Mutations in a minibinder against a Thalassolituus NttA domain-containing protein

The target is a T2SS substrate NttA domain-containing protein from Thalassolituus, possibly a single domain of it.

Target sequence: MKLPLSFIFLTALSSFSSAFEVGRDEWTNAMTTALPNAFCQPQQFFRQCFDISEAQCMETATQTTRQCLQQFSAQFPQVFQQPADGSYWGTQVGQCAGEAYQTTLSKQFKNTAKCNDVNQWM

Starting binder sequence: QPFLSEETRERSRRALGNPPEFIEVMARLGALRKLPSLSEEQKEEIREFMRELKEEFRERYGL

All structures and outcomes below come from a structure prediction model, and none has been tested experimentally.

Design 1 makes the mutation F3→P in the starting binder, which is the first incumbent. F3, in the N-terminal loop, rests against target N37, C40, E54 and M58. Predicted binding is essentially unchanged. The proline finds no lasting partner, while binder Y61 gains contact with target A84. The aromatic ring appears dispensable, and the incumbent stays.

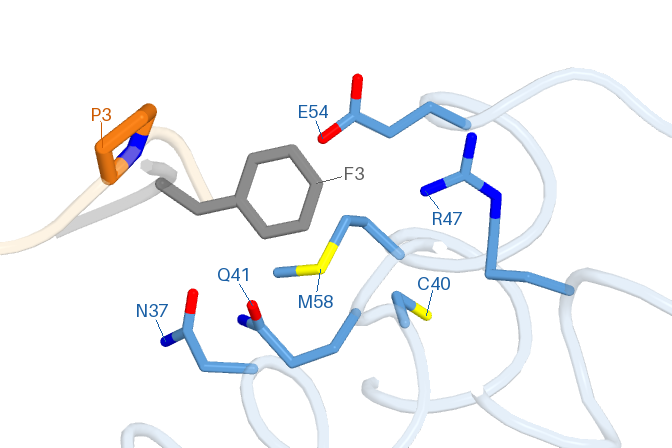
F3→P near target N37, C40, E54 and M58, with the old side chain gray, the new one orange and target residues blue. Only one of the repeated predictions is pictured each time, with dashes for its possible hydrogen bonds; only those that persist from model to model count as bonds in the text.

Design 2 carries Q1→L, at a terminal residue that only grazes target Q41. The model rates it level with the incumbent, which is kept. L1 makes no stable contact, and binder F3 leaves target N37, C40 and E54, again suggesting that this patch contributes little.

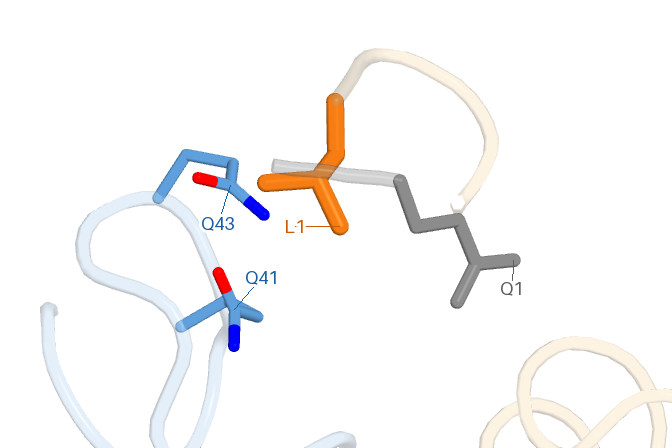
Q1→L near target Q41 and Q43, with the old binder overlaid on the new pose.

Design 3 combines G30→S + I46→Y. G30, in helix 2, lies just within reach of target Q95, G98 and E99, and I46, in helix 3, sits against target V118 and M122. The pair is expected to hurt greatly and is discarded. The model cannot place this binder reliably, so there are no new contacts to interpret. Both mutations add bulk, and either might crowd the interface.

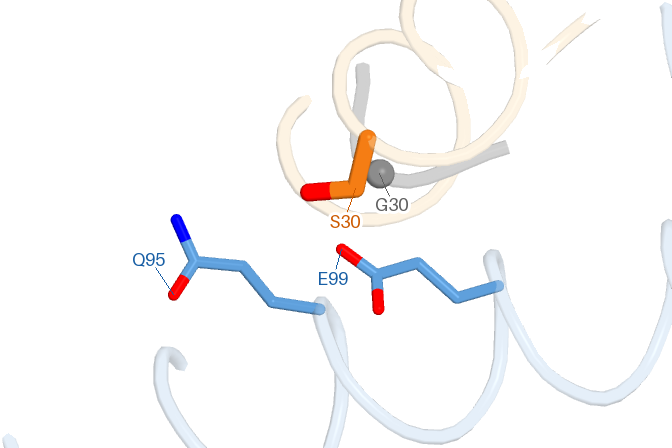
G30→S beside target Q95 and E99.

Design 4 introduces L4→T + L38→W. L4 touches target T33 and N37, while L38, in the loop after helix 2, touches target V118. By the model, this binder is less likely to bind, and it is dropped. W38 keeps V118 and adds packing and a hydrogen bond with target N116, but T4 disengages and binder F3 loses contacts. The cost could lie in removing a hydrophobic leucine or in accommodating the large indole.

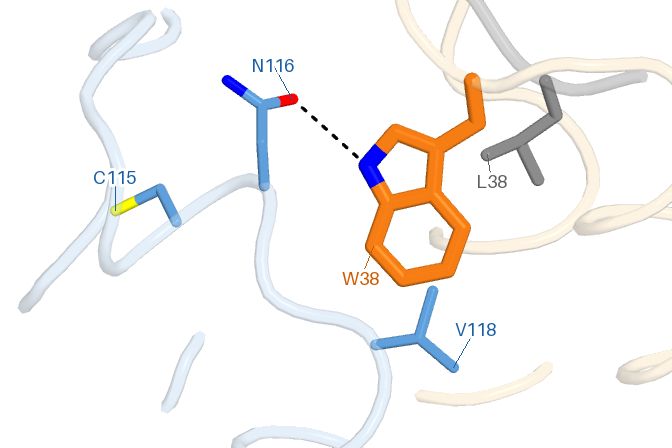
L38→W with target C115, N116 and V118.

In design 5 the mutations are L32→V + F49→L. L32, in helix 2, nestles among target F45, W121 and M122, and F49, in helix 3, also meets M122. The change is expected to hurt, so the incumbent stands. L49 still reaches M122, whereas V32 keeps F45 and trades W121 and M122 for target V118. Two smaller side chains probably underfill this hydrophobic patch, and valine also suits a helix less well than leucine.

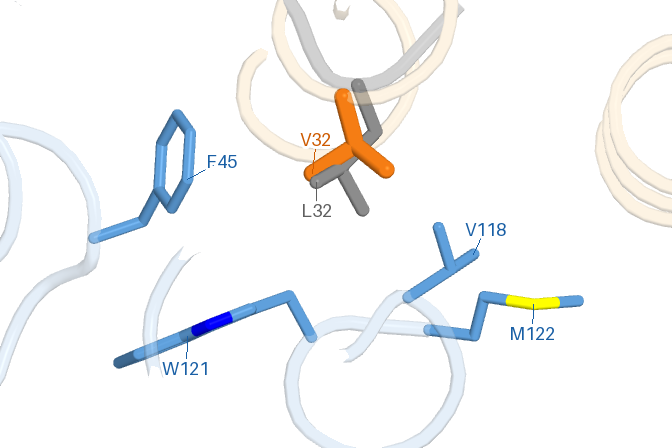
L32→V among target F45, V118, W121 and M122.

Design 6 tests P2→V, where the proline brushes target Q41. No real difference in binding is predicted, and the mutation is not adopted. The valine skims target N37 instead, consistent with a position too peripheral to matter much.

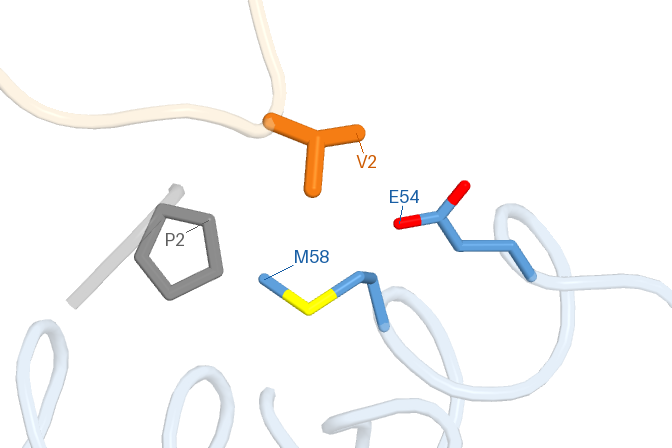
P2→V near target E54 and M58, with the old binder superposed on the new pose.

Design 7 applies F3→Y, adding a hydroxyl to the ring that lies on target N37, C40, E54 and M58. It is about as likely to bind as the incumbent, by the model, and does not replace it. The tyrosine settles on target Q41 and P42 instead. Moving at no apparent cost suggests that the ring has no specific pocket.

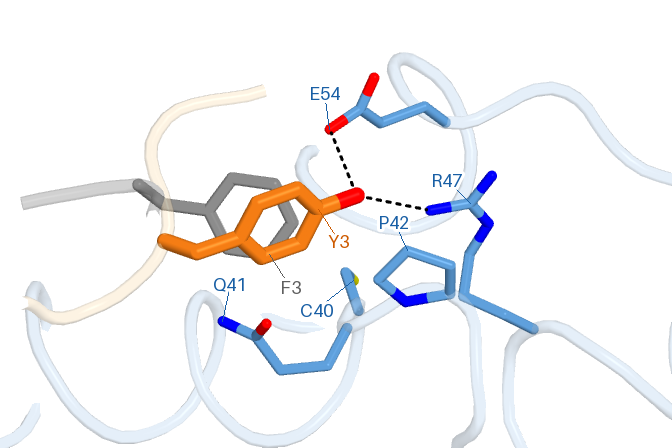
F3→Y near target C40, Q41, P42 and E54, with the old binder laid over the new pose.

Design 8 pairs M26→N + L35→Q. M26, in helix 2, contacts target T91, and L35, just past that helix, contacts target F109. Binding is less likely, by the model, and neither mutation is kept. Both original contacts survive, while N26 gains a hydrogen bond to target Q95 and Q35 one to the backbone of target C115. Burying an amide means stripping away its water, so the new bonds may not repay the loss of two hydrophobic side chains.

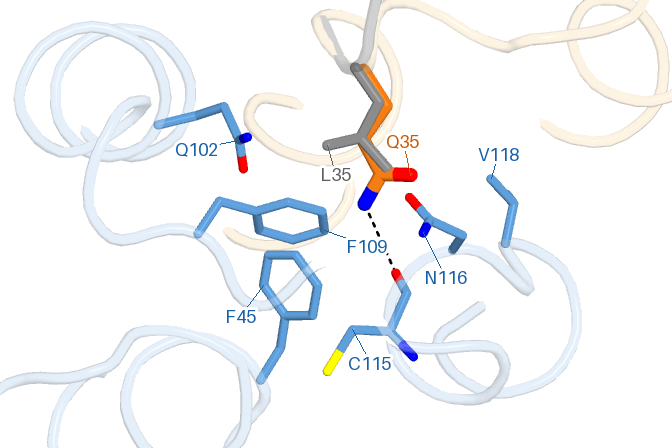
L35→Q with target F45, Q102, F109 and C115.

Design 9 contains A31→S + L63→V. A31, in helix 2, fits against target F45, F46, G98 and Q102, and the C-terminal L63 lies on target P83, A84 and S87. These mutations are expected to hurt and are set aside. S31 stays against F45, F46 and G98 and hydrogen-bonds to Q102, while V63 touches target A84 and Y88. A hydroxyl may be poorly suited beside two phenylalanines, although the shorter terminal residue could also be responsible.

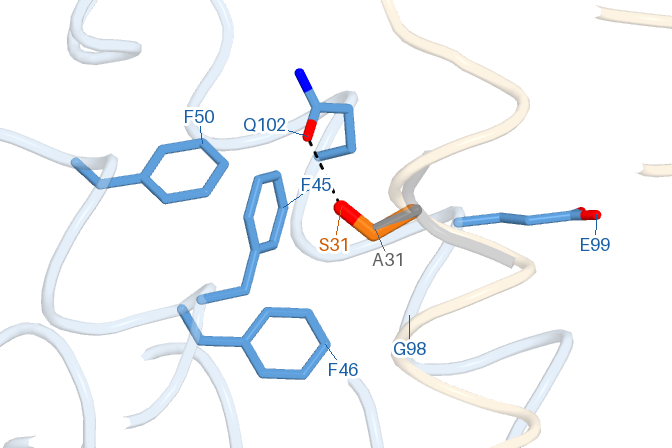
A31→S beside target F45, F46, G98 and Q102.

Design 10 brings together Q1→H + L35→Y, replacing the glutamine that grazes target Q41 and the leucine on target F109. The model makes it far less likely to bind, and the incumbent remains. H1 has no persistent partner. Y35 spreads over target F45, Q102, F109, C115 and N116, hydrogen-bonding to the C115 backbone. The added contacts do not explain the decline. Since position 1 tolerated leucine, an awkward fit of the tyrosine is the likelier cause, though it is not tested alone.

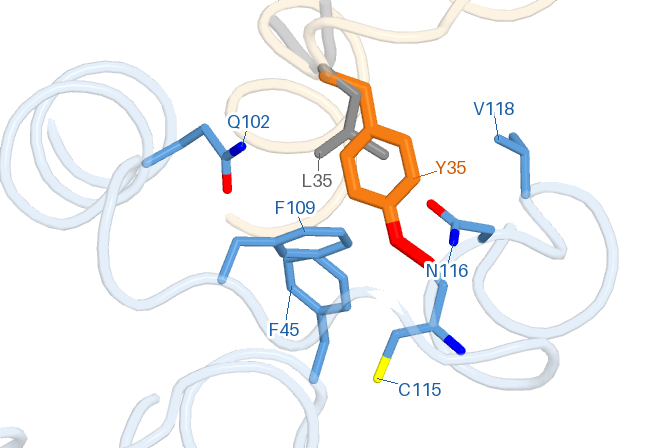
L35→Y among target F45, Q102, F109, C115 and N116.

Design 11 makes F3→R + A31→V. F3 lies on target N37, C40, E54 and M58, and A31 faces target F45, F46, G98 and Q102. The combination is expected to hurt and is rejected. R3 holds no contact, and V31 keeps the alanine's neighbors. Binder R28 gains a hydrogen bond to target Q44, and binder K34 a salt bridge to target E99. Position 3 has been tolerant, so a branched valine in a tight helical site is the more plausible liability.

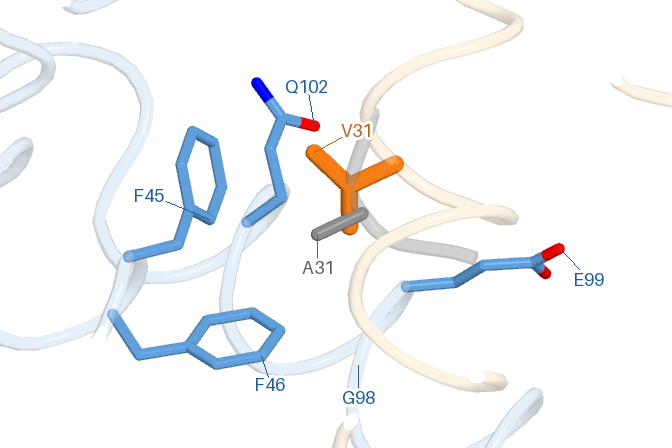
A31→V facing target F45, F46, G98 and Q102.

Design 12 has the single mutation A31→P, at the same alanine against target F45, F46, G98 and Q102. It is expected to hurt severely and is not retained. The proline touches the same residues, while the more distant binder F3 loses contacts. Proline lacks the backbone NH needed for helical hydrogen bonding, so it probably distorts helix 2 where it meets the target.

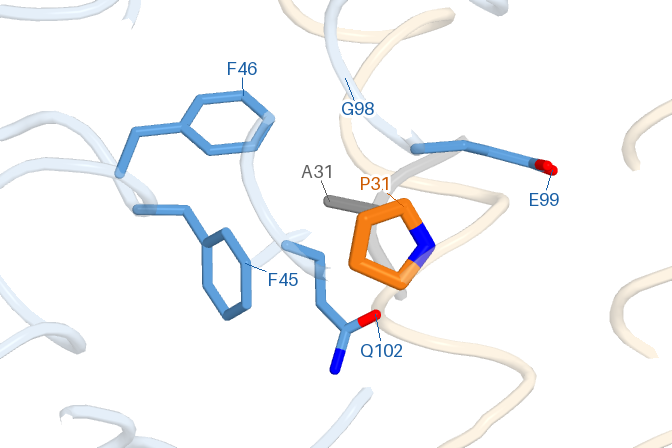
A31→P next to target F45, F46, G98 and Q102.

Design 13 joins A31→F + R33→L, changing that alanine and the helix 2 arginine that forms a salt bridge with target E99. By the model, binding becomes much less likely, so the incumbent holds. F31 touches target F45 and Q102 but not F46 or G98, and L33 has no partner, although binder K34 now pairs with E99. Binder L35 and M50 lose target F109 and Q95, respectively. The ring may wedge the surfaces apart, but its effect cannot be separated from losing the arginine.

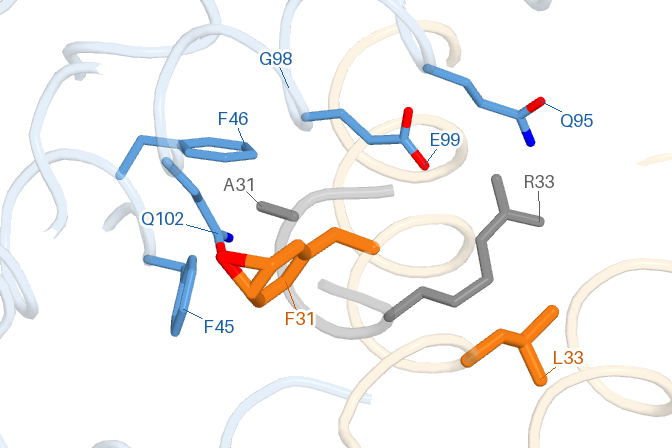
A31→F + R33→L near target F45, F46, G98, E99 and Q102.

Design 14 tries E45→L in helix 3, where the glutamate makes only glancing contact with target M122. This mutation is expected to hurt and is left behind. The leucine does settle against M122, while binder F3 loses target N37 and M58. These contacts offer no clear explanation, and they show that extra hydrophobic contact need not improve a prediction.

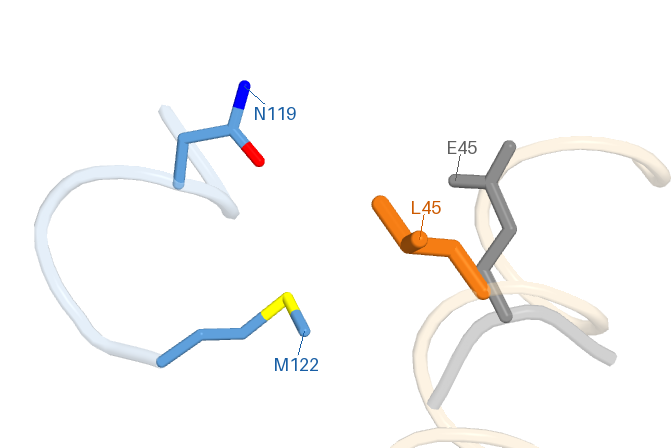
E45→L near target N119 and M122.

Design 15 consists of F3→Y + R28→Y. F3 occupies the patch around target N37 and E54. R28, in helix 2, lies along target F45, F46 and W121 and hydrogen-bonds to the W121 backbone. The model finds this binder far less likely to bind, and it is discarded. No dependable complex emerges. Because F3→Y alone was neutral, R28→Y is the probable cause: a rigid tyrosine is unlikely to reproduce arginine's combination of a flexible stalk against aromatic rings and a far-reaching hydrogen-bond donor.

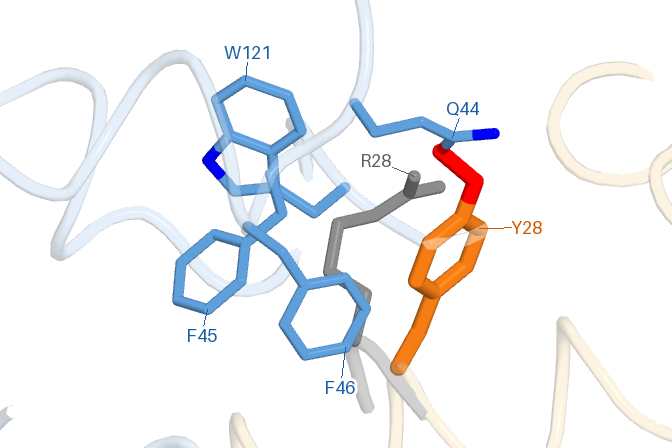
R28→Y with target Q44, F45, F46 and W121.

Design 16 substitutes F3→L, removing the ring that touches target N37, C40, E54 and M58. The mutation is expected to help, and this design becomes the incumbent. L3 has no consistent target contact, so the contacts do not account for the gain. Simply vacating the patch cannot be the whole reason, because proline did so without benefit.

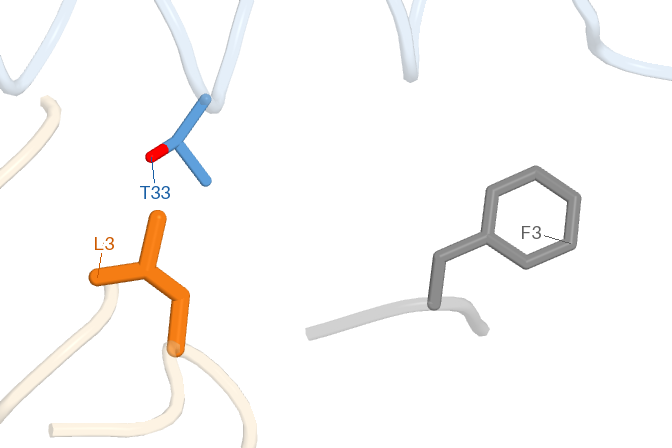
F3→L near target T33, with the old binder overlaid on the new pose.

Design 17 adds K43→R to the F3→L incumbent, at a helix 3 lysine with no regular target partner. Predicted binding hardly moves, and the lysine is kept. The arginine likewise stays clear of the target and preserves the charge. Binder L3 now touches target N37, C40 and E54, again suggesting that these contacts come and go with little consequence.

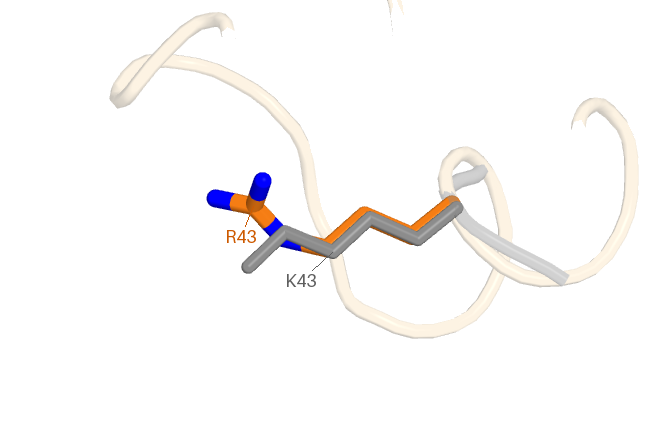
K43→R, with no target residue close enough to be drawn.

Design 18 carries M26→L + R47→E on the same incumbent. M26 rests on target T91, while R47, in helix 3, has no settled target contact. The pair is expected neither to help nor to hurt, and is not carried forward. L26 keeps T91, and E47 stays unengaged. Leucine seems an adequate hydrophobic substitute, and the charge reversal is probably tolerated because it lies outside the interface.

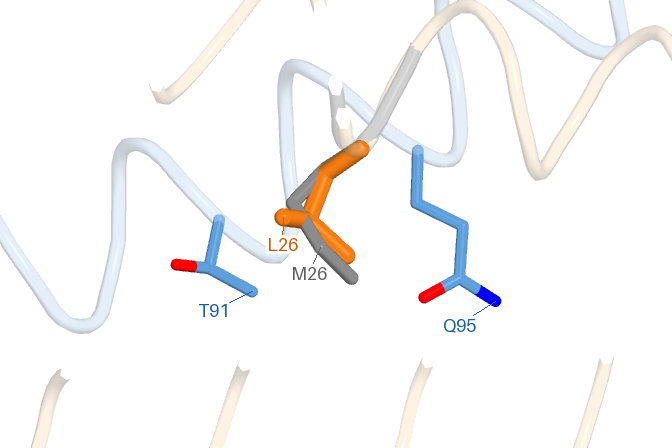
M26→L beside target T91 and Q95.

Design 19 introduces R11→L + K54→R. R11, in helix 1, brushes target E26, and K54, in helix 3, lies against target T91 and hydrogen-bonds to target Q95. By the model, this design is far more likely to bind, and it becomes the incumbent. R54 keeps the Q95 bond and L11 only grazes target M122, but the pose changes. Binder A15 and L16 give up backbone hydrogen bonds to target Q82 and W27, respectively, while the L3 backbone and both the backbone and side chain of S5 bond to target N119. The gain plausibly comes from this new seating of the N-terminal segment, although neither mutation can be credited alone.

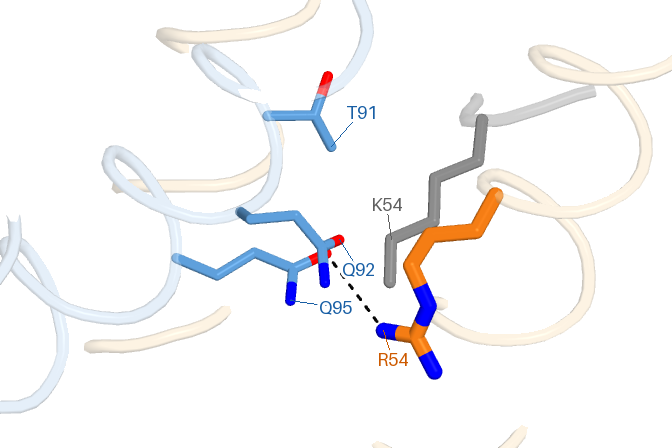
K54→R with target T91, Q92 and Q95.

Design 19 is the best overall. It carries F3→L + R11→L + K54→R, has a confidently predicted interface and is much more likely to bind than the starting design, by the model.

Final binder sequence: QPLLSEETRELSRRALGNPPEFIEVMARLGALRKLPSLSEEQKEEIREFMRELREEFRERYGL

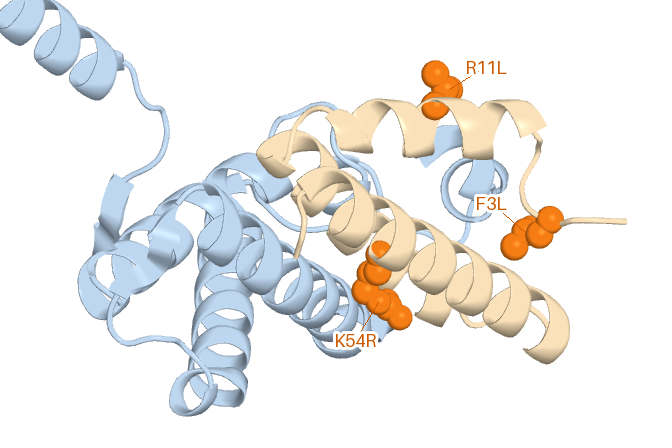
The final complex, with the target pale blue, the binder pale orange and side chains that differ from the start as orange spheres.

Against this target, the predictions favor an unbroken helix 2 with small residues at its closest approach: binder A27 against target F39 and G94, and A31 against target F45, F46 and G98. They favor arginine at binder position 28, lying on target F45 and F46 and hydrogen-bonding to Q44 and the W121 backbone. Aliphatic side chains suit the neighboring surface, with binder L32 on target F45, V118 and W121, L29 on M122, L35 on F109, and L38 and I46 on V118. Methionine or leucine serves at binder position 26, over target T91.

Polar partners surround this core in the best model. Binder R33 and K34 form salt bridges with target E99, R54 hydrogen-bonds to target Q95, and L3, S5 and T8 hydrogen-bond to target N119. Leucine is the preferred residue among those tried at position 3.

The predictions argue most directly against proline at binder position 31, leucine at 45 and tyrosine at 28. Less certainly, because the mutations came in pairs, they disfavor enlarging positions 30, 31, 35, 38 or 46, shrinking 32 or 49, and trading hydrophobic side chains for polar ones at the interface. Close fit appears to matter more than additional contacts.